The target is a bacterial DUF559 domain-containing protein: MRSTRNHQRERSLRRDQTEAECVLWQHLRDRRLLGRKFRRQHRIGPYFADFACLEAALVIELDGSQHLTQQRHDGARTRFLETQGYRVLRFWNDDVLRETNVVLTAITAALAPHPPLY

The starting design is a 71-residue minibinder: SIALLIEFFAQLLATGDPKKVFKEILGRPPTKEDLYTARKRMKIIIKNIENKKVKKEAKEVLKFLEKYSRQ

Predicted complex (target, then binder):
């Protein structure tokens, strides 16, 4: 079995993506953030949103690396989600892991102008 | 911690005086690490601001903080 630096970096990025998704989900599940329902891996057209709050028309996307993923997330994906009426928030996995409260503050701010009326 | 960050943004927007805001929130002068952390956290929030006017104002606040940090 052979492991290269590229394979080790790829595995580290996948672990960080999975860990970041898990960390954020612990705060979003069960209507824990402002009573809003979030869904994981929600399909919107040809894309799967990492998290989506349908009632607020909000999509949250977690990105694996500032150097490796920024170009992949700028173009057609964002435009498509916006044509479907979604606002898109983007966070680096490292920021989710190391600055979780700041990420939650940004998500809360995106939700707070129109809190649920339930 | 979330409450402190929200209060920090609000006071910076209102006063434009990072020294006063840090003293009021921390009860002490900021360290270099405090300033670095504040700039890093502001960048995370600014990236996701949708309103163009609010985003522009927040970027100006970040510029003030960057200048203060170089002193």
């Amino acid at each position: 079995m052979r492991s290269t630096r590229n394979h080790q970096r790829e595995r580290s990025l996948r672990r960080d993506q999975t860990e970041a998704e898990c960390v954020l989900w612990q705060h979003l599940r069960d209507r824990r953030l402002l009573g809003r329902k979030f869904r994981r891996q929600h399909r919107i057209g040809p894309y799967f949103a990492d998290f989506a709050c349908l009632e607020a028309a909000l999509v949250i996307e977690l990105d694996g690396s500032q150097h490796l993923t920024q170009q992949r997330h700028d173009g057609a994906r964002t435009r498509f989600l916006e044509t479907q009426g979604y606002r898109v928030l983007r966070f680096w996995n490292d920021d989710v892991l190391r600055e979780t409260n700041v990420v939650l503050t940004a998500i809360t701010a995106a939700l707070a102008p129109h809190p649920p009326l339930y | 911690s979330i409450a402190l960050l929200i209060e920090f943004f609000a006071q910076l927007l209102a006063t434009g005086d990072p020294k006063k805001v840090f003293k009021e929130i921390l009860g002490r002068p900021p360290t270099k690490e405090d300033l670095y952390t504040a700039r890093k956290r502001m960048k995370i929030i600014i990236k996701n601001i949708e309103n163009k006017k609010v985003k522009k104002e927040a970027k100006e606040v970040l510029k003030f903080l960057e200048k203060y940090s170089r002193q």

The site spans a target helix carrying Asn101, Val102, Thr105 and Ala106, a strand running from Arg87 to Trp92, and the acidic Asp95 and Glu99 between them in sequence. The binder's first helix sets Ile2 and Leu5 against the target helix. Its third helix brings in Arg41, Ile44, Ile45, Lys47 and Asn48, and Glu50 follows in a loop.

All structures and binding effects here come from computer models, not from measurements. Each step changes the binder and is compared with the baseline, the best design so far.

The first substitution is Ala14 to Ser, at a spot in the first helix with no steady target contact. I'd call it neutral for predicted binding. Serine makes no lasting contact either, so the added hydroxyl seems to have little to do. The starting design remains the baseline.

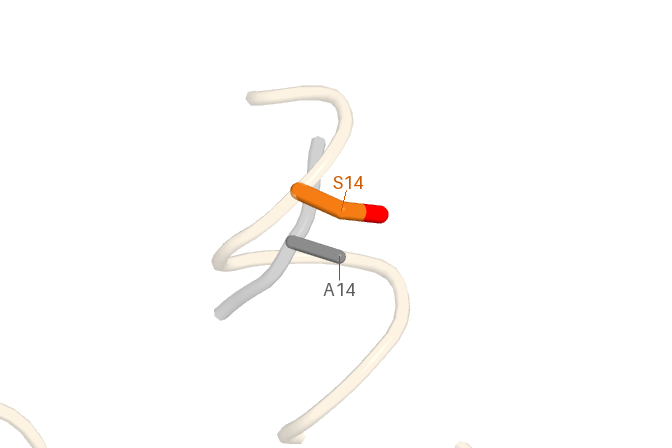
Ala14 to Ser, with the old binder laid onto the new pose and no target residue near enough to draw; close-ups show old side chains in gray, new ones in orange and target residues in blue. Only one of the repeated predictions is pictured each time, with dashes for its possible hydrogen bonds; the text follows the consensus of the predictions, so the two can differ.

Next is Phe64 to Glu, in the fourth helix, where the phenylalanine has no regular partner on the target. Predicted affinity goes up, and this variant becomes the baseline. Glu64 also stays off the target, but the binder's Ile2 now reaches Leu104 and its Leu5 reaches Asn101. The benefit is probably indirect, perhaps a change in how the binder's helices settle.

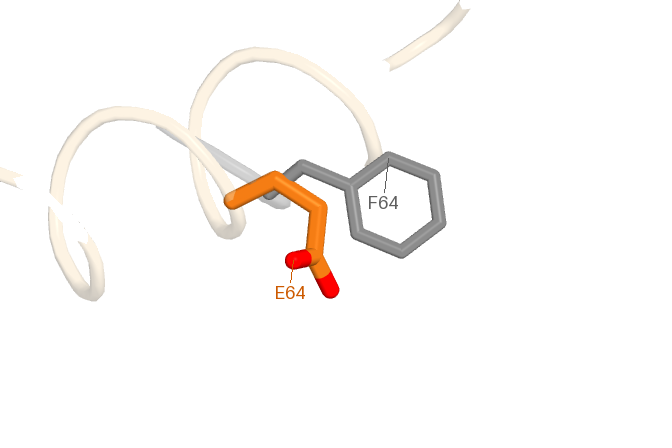
Phe64 to Glu, with no target residue close enough to show.

The next step pairs Ile45 to Met with Tyr68 to Gln. Ile45 rests on the target's Val102 and Ala106, while Tyr68, in the fourth helix, makes no steady contact. Following these substitutions, the complex shows greatly improved predicted binding, and both join the baseline.

Met45 keeps the isoleucine's partners and adds Thr105, while Gln68 stays clear of the target. The binder's Asn48 gains a backbone hydrogen bond to Arg87, and its Ile6 leaves Thr105. A longer, flexible hydrophobic chain plausibly fits this patch better, though the gain can't be divided between the two substitutions.

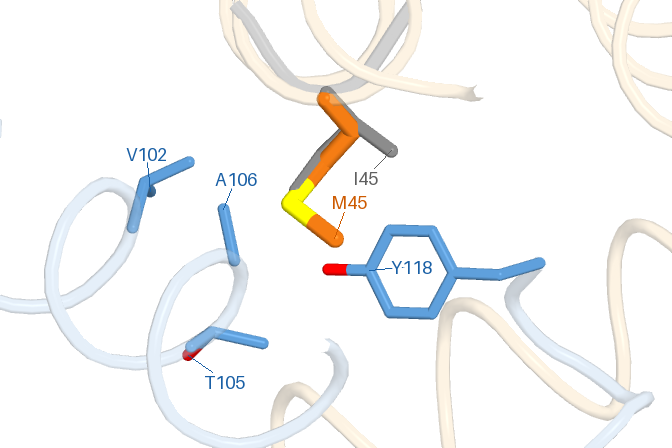
Ile45 to Met beside the target's Val102, Thr105, Ala106 and Tyr118.

Glu7 to Ser changes a first-helix residue with no lasting target contact. I'd call this a heavy loser for predicted binding, and the baseline stands. Ser7 finds no partner either. The binder's Ile2 picks up Thr108, and its Asn48 loses the backbone bond to Arg87. Serine favors helices less than glutamate does, which may matter, but the contacts don't explain so large a drop.

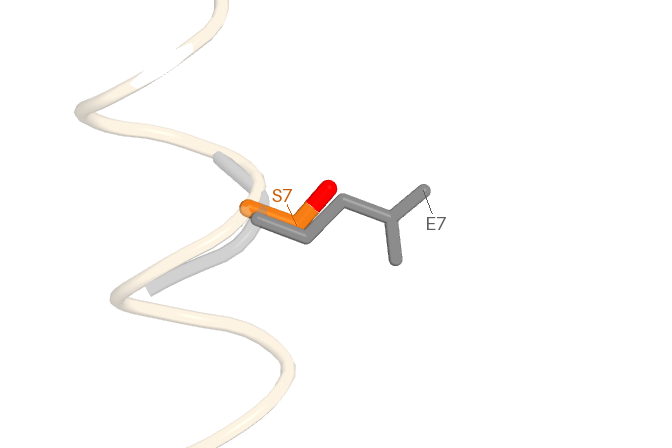
Glu7 to Ser, with no target residue in drawing range.

Now Met45 to Asn comes with Asn48 to Glu. Met45 covers Val102, Thr105 and Ala106. Asn48 lies against Leu89 and Phe91, hydrogen-bonds to the backbone of Arg90 and has its backbone bond to Arg87. Predicted affinity falls sharply, and no reliable bound arrangement emerges. Asn45 would put a short polar group on a largely hydrophobic patch, and Glu48 would bring a charge with no side-chain hydrogen bond donor. Either could be responsible, and neither is kept.

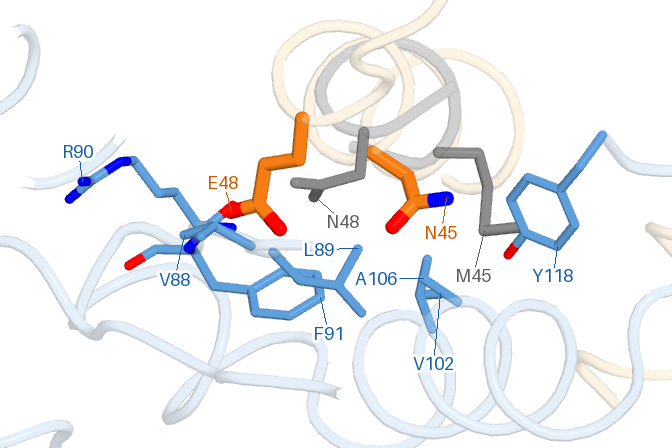
Asn48 to Glu and Met45 to Asn, overlaid on the earlier pose near the target's Val88 to Phe91, Val102, Ala106 and Tyr118.

Glu50 to Lys reverses the charge of the loop residue that forms a salt bridge with the target's Arg87. The modelled complex shows essentially unchanged binding, so the baseline keeps Glu50. Lys50 forms its own salt bridge with Glu82. The binder's Ile2, Met45 and Lys47 gain contacts with Thr108, Tyr118 and Trp92 respectively, while Asn48 loses Phe91 and its bond to Arg87. With both charges available on the target nearby, the loop can apparently trade one partner for another.

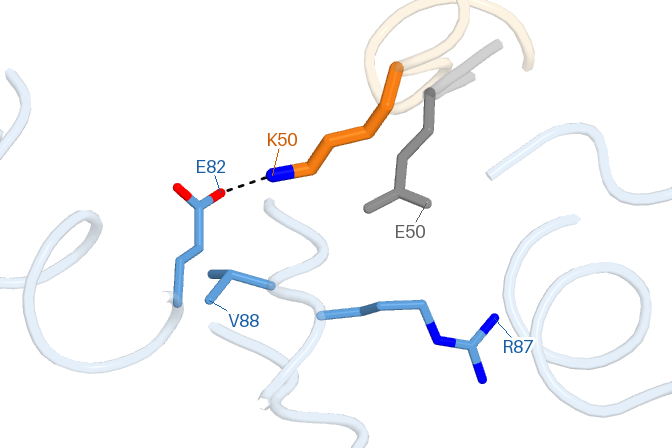
Glu50 to Lys with the target's Glu82, Arg87 and Val88.

Glu7 to Ser returns, this time with Arg41 to Leu. Glu7 sits off the interface, whereas Arg41 leans on Val102 and Glu99 and forms a salt bridge with the latter. I'd call the pair a big loser for predicted binding, and the model can't place the variant with confidence. Leucine cannot make that salt bridge, but Ser7 was very costly alone, so this discarded pair says little about position 41 itself.

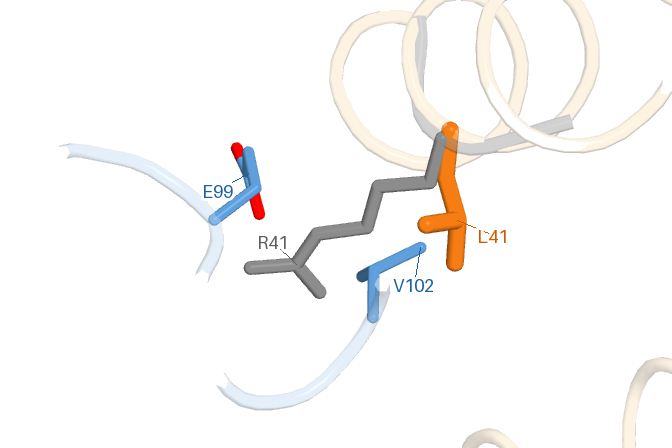
Arg41 to Leu, superposed on the earlier pose beside the target's Glu99 and Val102.

Another step combines Glu50 to Lys with Glu64 to Phe. Glu50 pairs with Arg87, and Glu64 has no steady target contact. Predicted affinity goes far down, with no trustworthy pose, and both glutamates stay. Lys50 alone was neutral and Glu64 was an earlier gain, so suspicion falls on the restored phenylalanine. The combination could also matter, since it removes two negative charges from a lysine-rich binder.

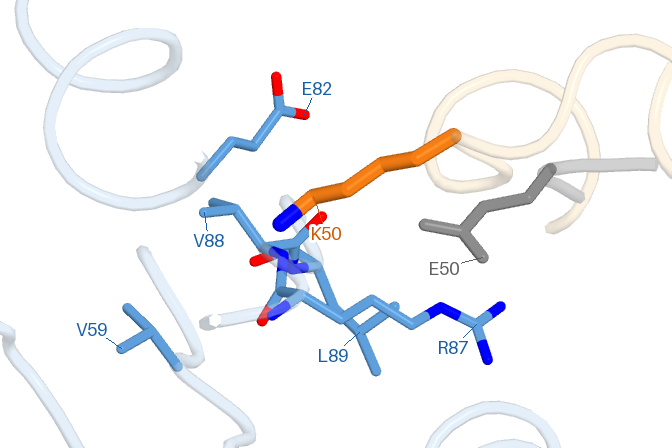
Glu50 to Lys, overlaid on the earlier pose with the target's Val59, Glu82, Arg87, Val88 and Leu89.

Next, Ala14 to Ser accompanies Met45 to Tyr. Ala14 lies away from the target, and Met45 sits on Val102, Thr105 and Ala106. Following these changes, computed binding is severely impaired and the binder's position is uncertain, so the baseline holds. Ser14 was harmless in the starting design, making tyrosine the likelier cause. Its rigid ring may not fit where isoleucine and methionine do.

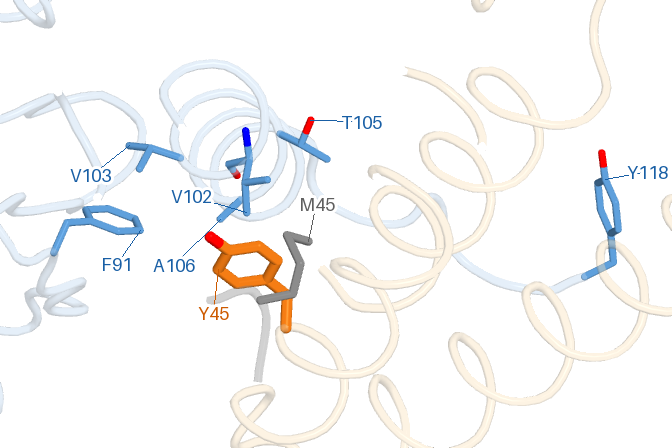
Met45 to Tyr among the target's Phe91, Val102, Val103, Thr105, Ala106 and Tyr118.

Ile44 to Gln alters a third-helix residue nestled against the target's Asp95, Glu99 and Val102. I'd call it a major loser for predicted binding, and it is dropped. No convincing complex emerges. Those acidic neighbors might seem to invite a polar group, but the result suggests that isoleucine's hydrophobic bulk against Val102 matters more.

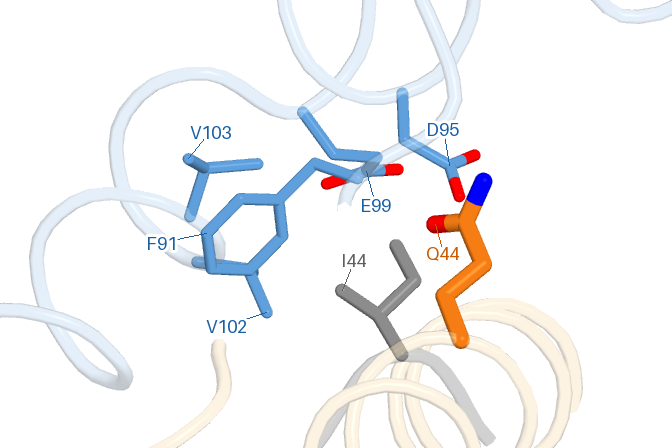
Ile44 to Gln, placed on the earlier pose with the target's Phe91, Asp95, Glu99, Val102 and Val103.

Phe9 to Trp and Asn48 to Gln each enlarge a side chain. Phe9 touches the target's Leu117, and Asn48 bonds to Arg87 and Arg90 while resting on Leu89 and Phe91. Predicted affinity drops steeply, leaving the baseline in place. Trp9 has no steady target contact. Gln48 keeps the hydrogen bonds and Phe91 but loses Leu89, and the binder's Lys47 gains a bond to the Arg90 backbone. Lost packing at either leucine could explain why preserving the hydrogen bonds isn't enough.

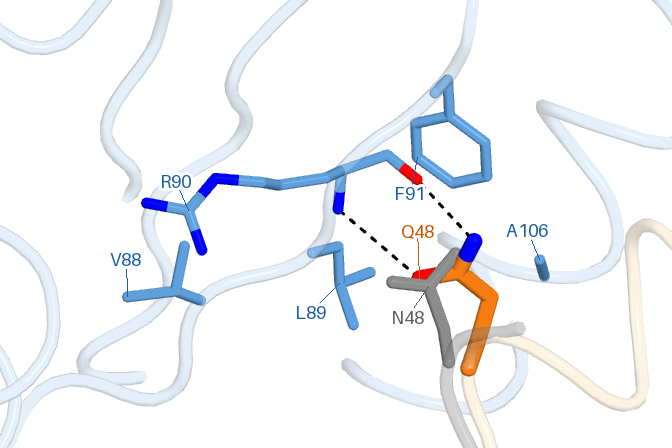
Asn48 to Gln with the target's Val88, Leu89, Arg90, Phe91 and Ala106.

Then come Ile6 to Asn and Met45 to Gln. Ile6 meets the target's Thr108, and Met45 spans Val102, Thr105 and Ala106. The complex shows much weaker predicted binding and no dependable pose, so neither is adopted. Glutamine is about as long as methionine, which hints that reach without hydrophobicity won't do. Asn6 also removes a nonpolar contact, however, and may share the blame.

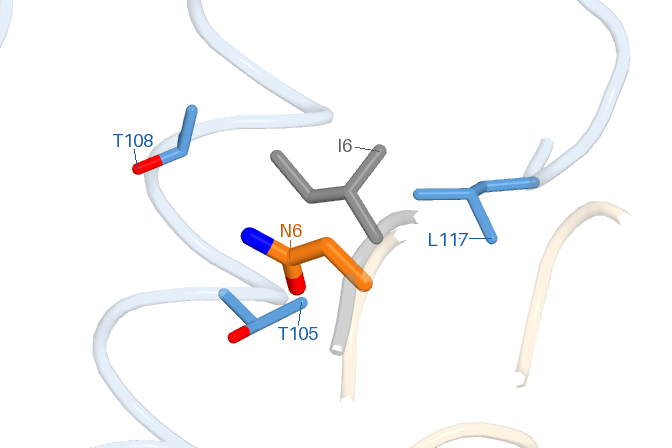
Ile6 to Asn, overlaid on the earlier pose near the target's Thr105, Thr108 and Leu117.

Asn48 to Trp changes only the residue that lies along the target strand from Arg87 to Phe91. I'd call it a loser for predicted binding by a wide margin, and Asn48 stays. The model finds no secure placement for the variant. A bulky indole probably cannot sit this close to the strand and reproduce the small amide's bond to the Arg90 backbone.

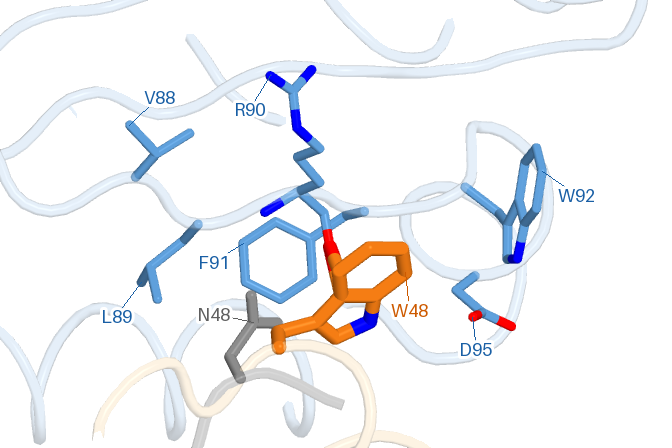
Asn48 to Trp beside the target's Val88 to Trp92 and Asp95.

Val21 to Ile adds a single carbon in the second helix, at a position without steady target contact. Predicted affinity plunges and the pose becomes unreliable, so valine is retained. Interface contacts offer no explanation, though the extra bulk might disturb the binder's own packing.

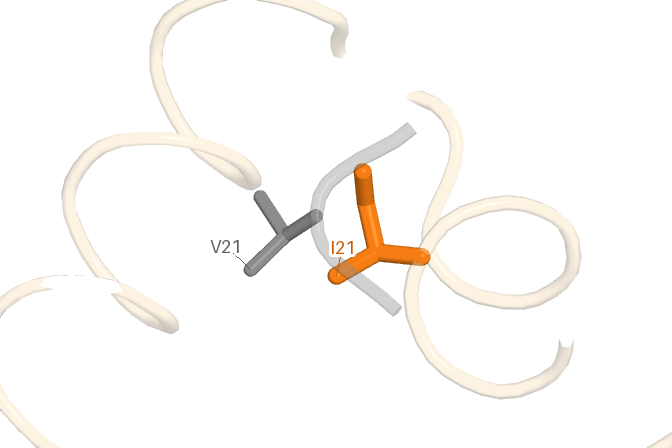
Val21 to Ile, with no target residue near enough to appear.

Lys40 to Ile replaces a third-helix residue that only grazes the target's Glu99. Following the substitution, modelled binding is strongly impaired, and the baseline is unchanged. Ile40 brushes Glu99 just as lightly, while the binder's Asn48 slips off Phe91. A positive charge near the acidic Glu99 may help even without a salt bridge, but the small contact changes leave the cause uncertain.

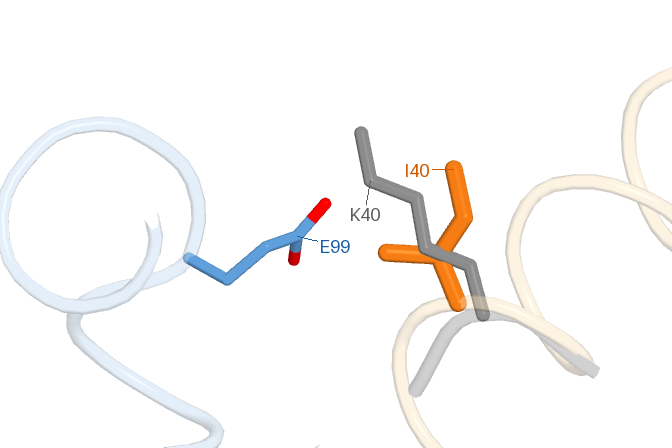
Lys40 to Ile next to the target's Glu99.

Ile6 to Arg is paired with Arg41 to Trp. Ile6 rests on Thr108, and Arg41 contacts Val102 and forms its salt bridge with Glu99. I'd call this pair a serious loser for predicted binding, and it is set aside. Arg6 reaches Thr105 as well as Thr108, and Trp41 keeps the arginine's neighbors but offers Glu99 a hydrogen bond instead of the salt bridge. The binder's Phe9 gains Val102 and Thr105, while its Asn48 loses the bond to Arg87. The added contacts may not repay the lost charge pair, or a charge may be unwelcome at position 6.

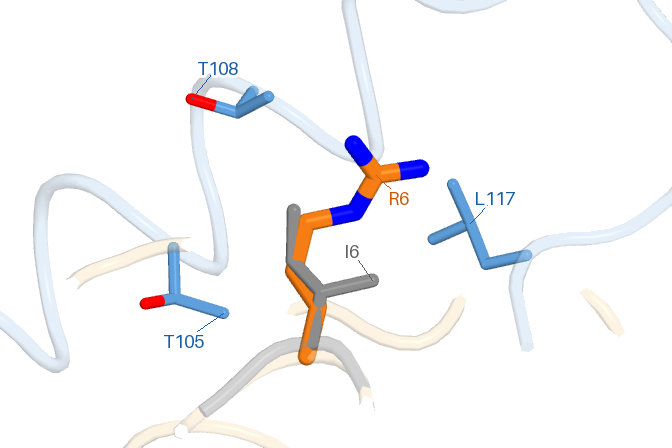
Ile6 to Arg with the target's Thr105, Thr108 and Leu117.

Leu13 to Arg comes with Met45 to Gln. Leu13 lies against the target's Leu117, and Met45 against Val102, Thr105 and Ala106. Predicted affinity goes down a long way, with no credible bound pose, and neither is kept. Both substitutions put polar groups where hydrophobic side chains met the target, so either or both may account for the loss.

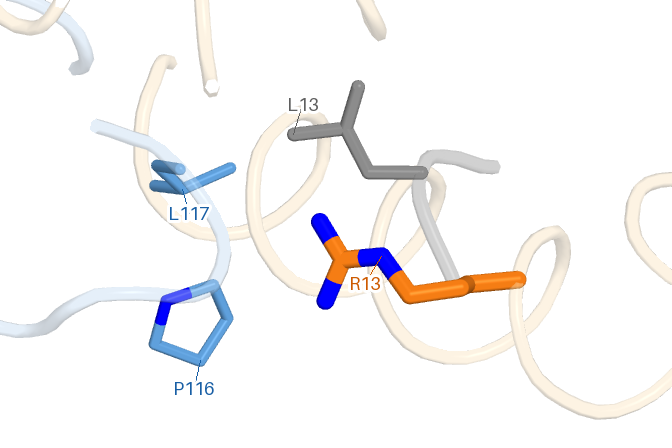
Leu13 to Arg, superposed on the earlier pose by the target's Pro116 and Leu117.

The best design overall carries Phe64 to Glu, Ile45 to Met and Tyr68 to Gln. It has a confidently modelled interface and is predicted to bind far better than the start: SIALLIEFFAQLLATGDPKKVFKEILGRPPTKEDLYTARKRMKIMIKNIENKKVKKEAKEVLKELEKQSRQ

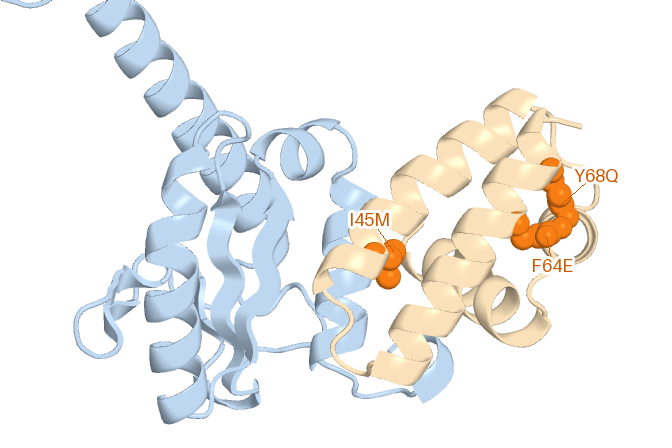
The final complex, with the target in pale blue, the binder in pale orange and the side chains that differ from the start as orange spheres.

The predictions favor hydrophobic coverage of the target helix around Val102, with the binder's Ile44 and a flexible, nonpolar Met45 at the center. Ile2, Leu5 and Ile6 extend that coverage from Asn101 to Thr108, and Phe9 and Leu13 meet Leu117. Along the target strand, the models prefer a small amide at binder position 48, bonded to the Arg90 backbone. Near Glu99 they favor keeping Arg41 and Lys40, although Arg41 was never changed alone. Position 50 accepts either glutamate or lysine.

The substitutions to avoid, on these predictions, are glutamine at 44, tryptophan at 48 and isoleucine at 40. Polar or aromatic residues at 45 also look unfavorable, though they were only tried alongside other changes. Positions away from the target deserve care too: the favored design keeps Glu7 and Val21 and has polar residues at 64 and 68.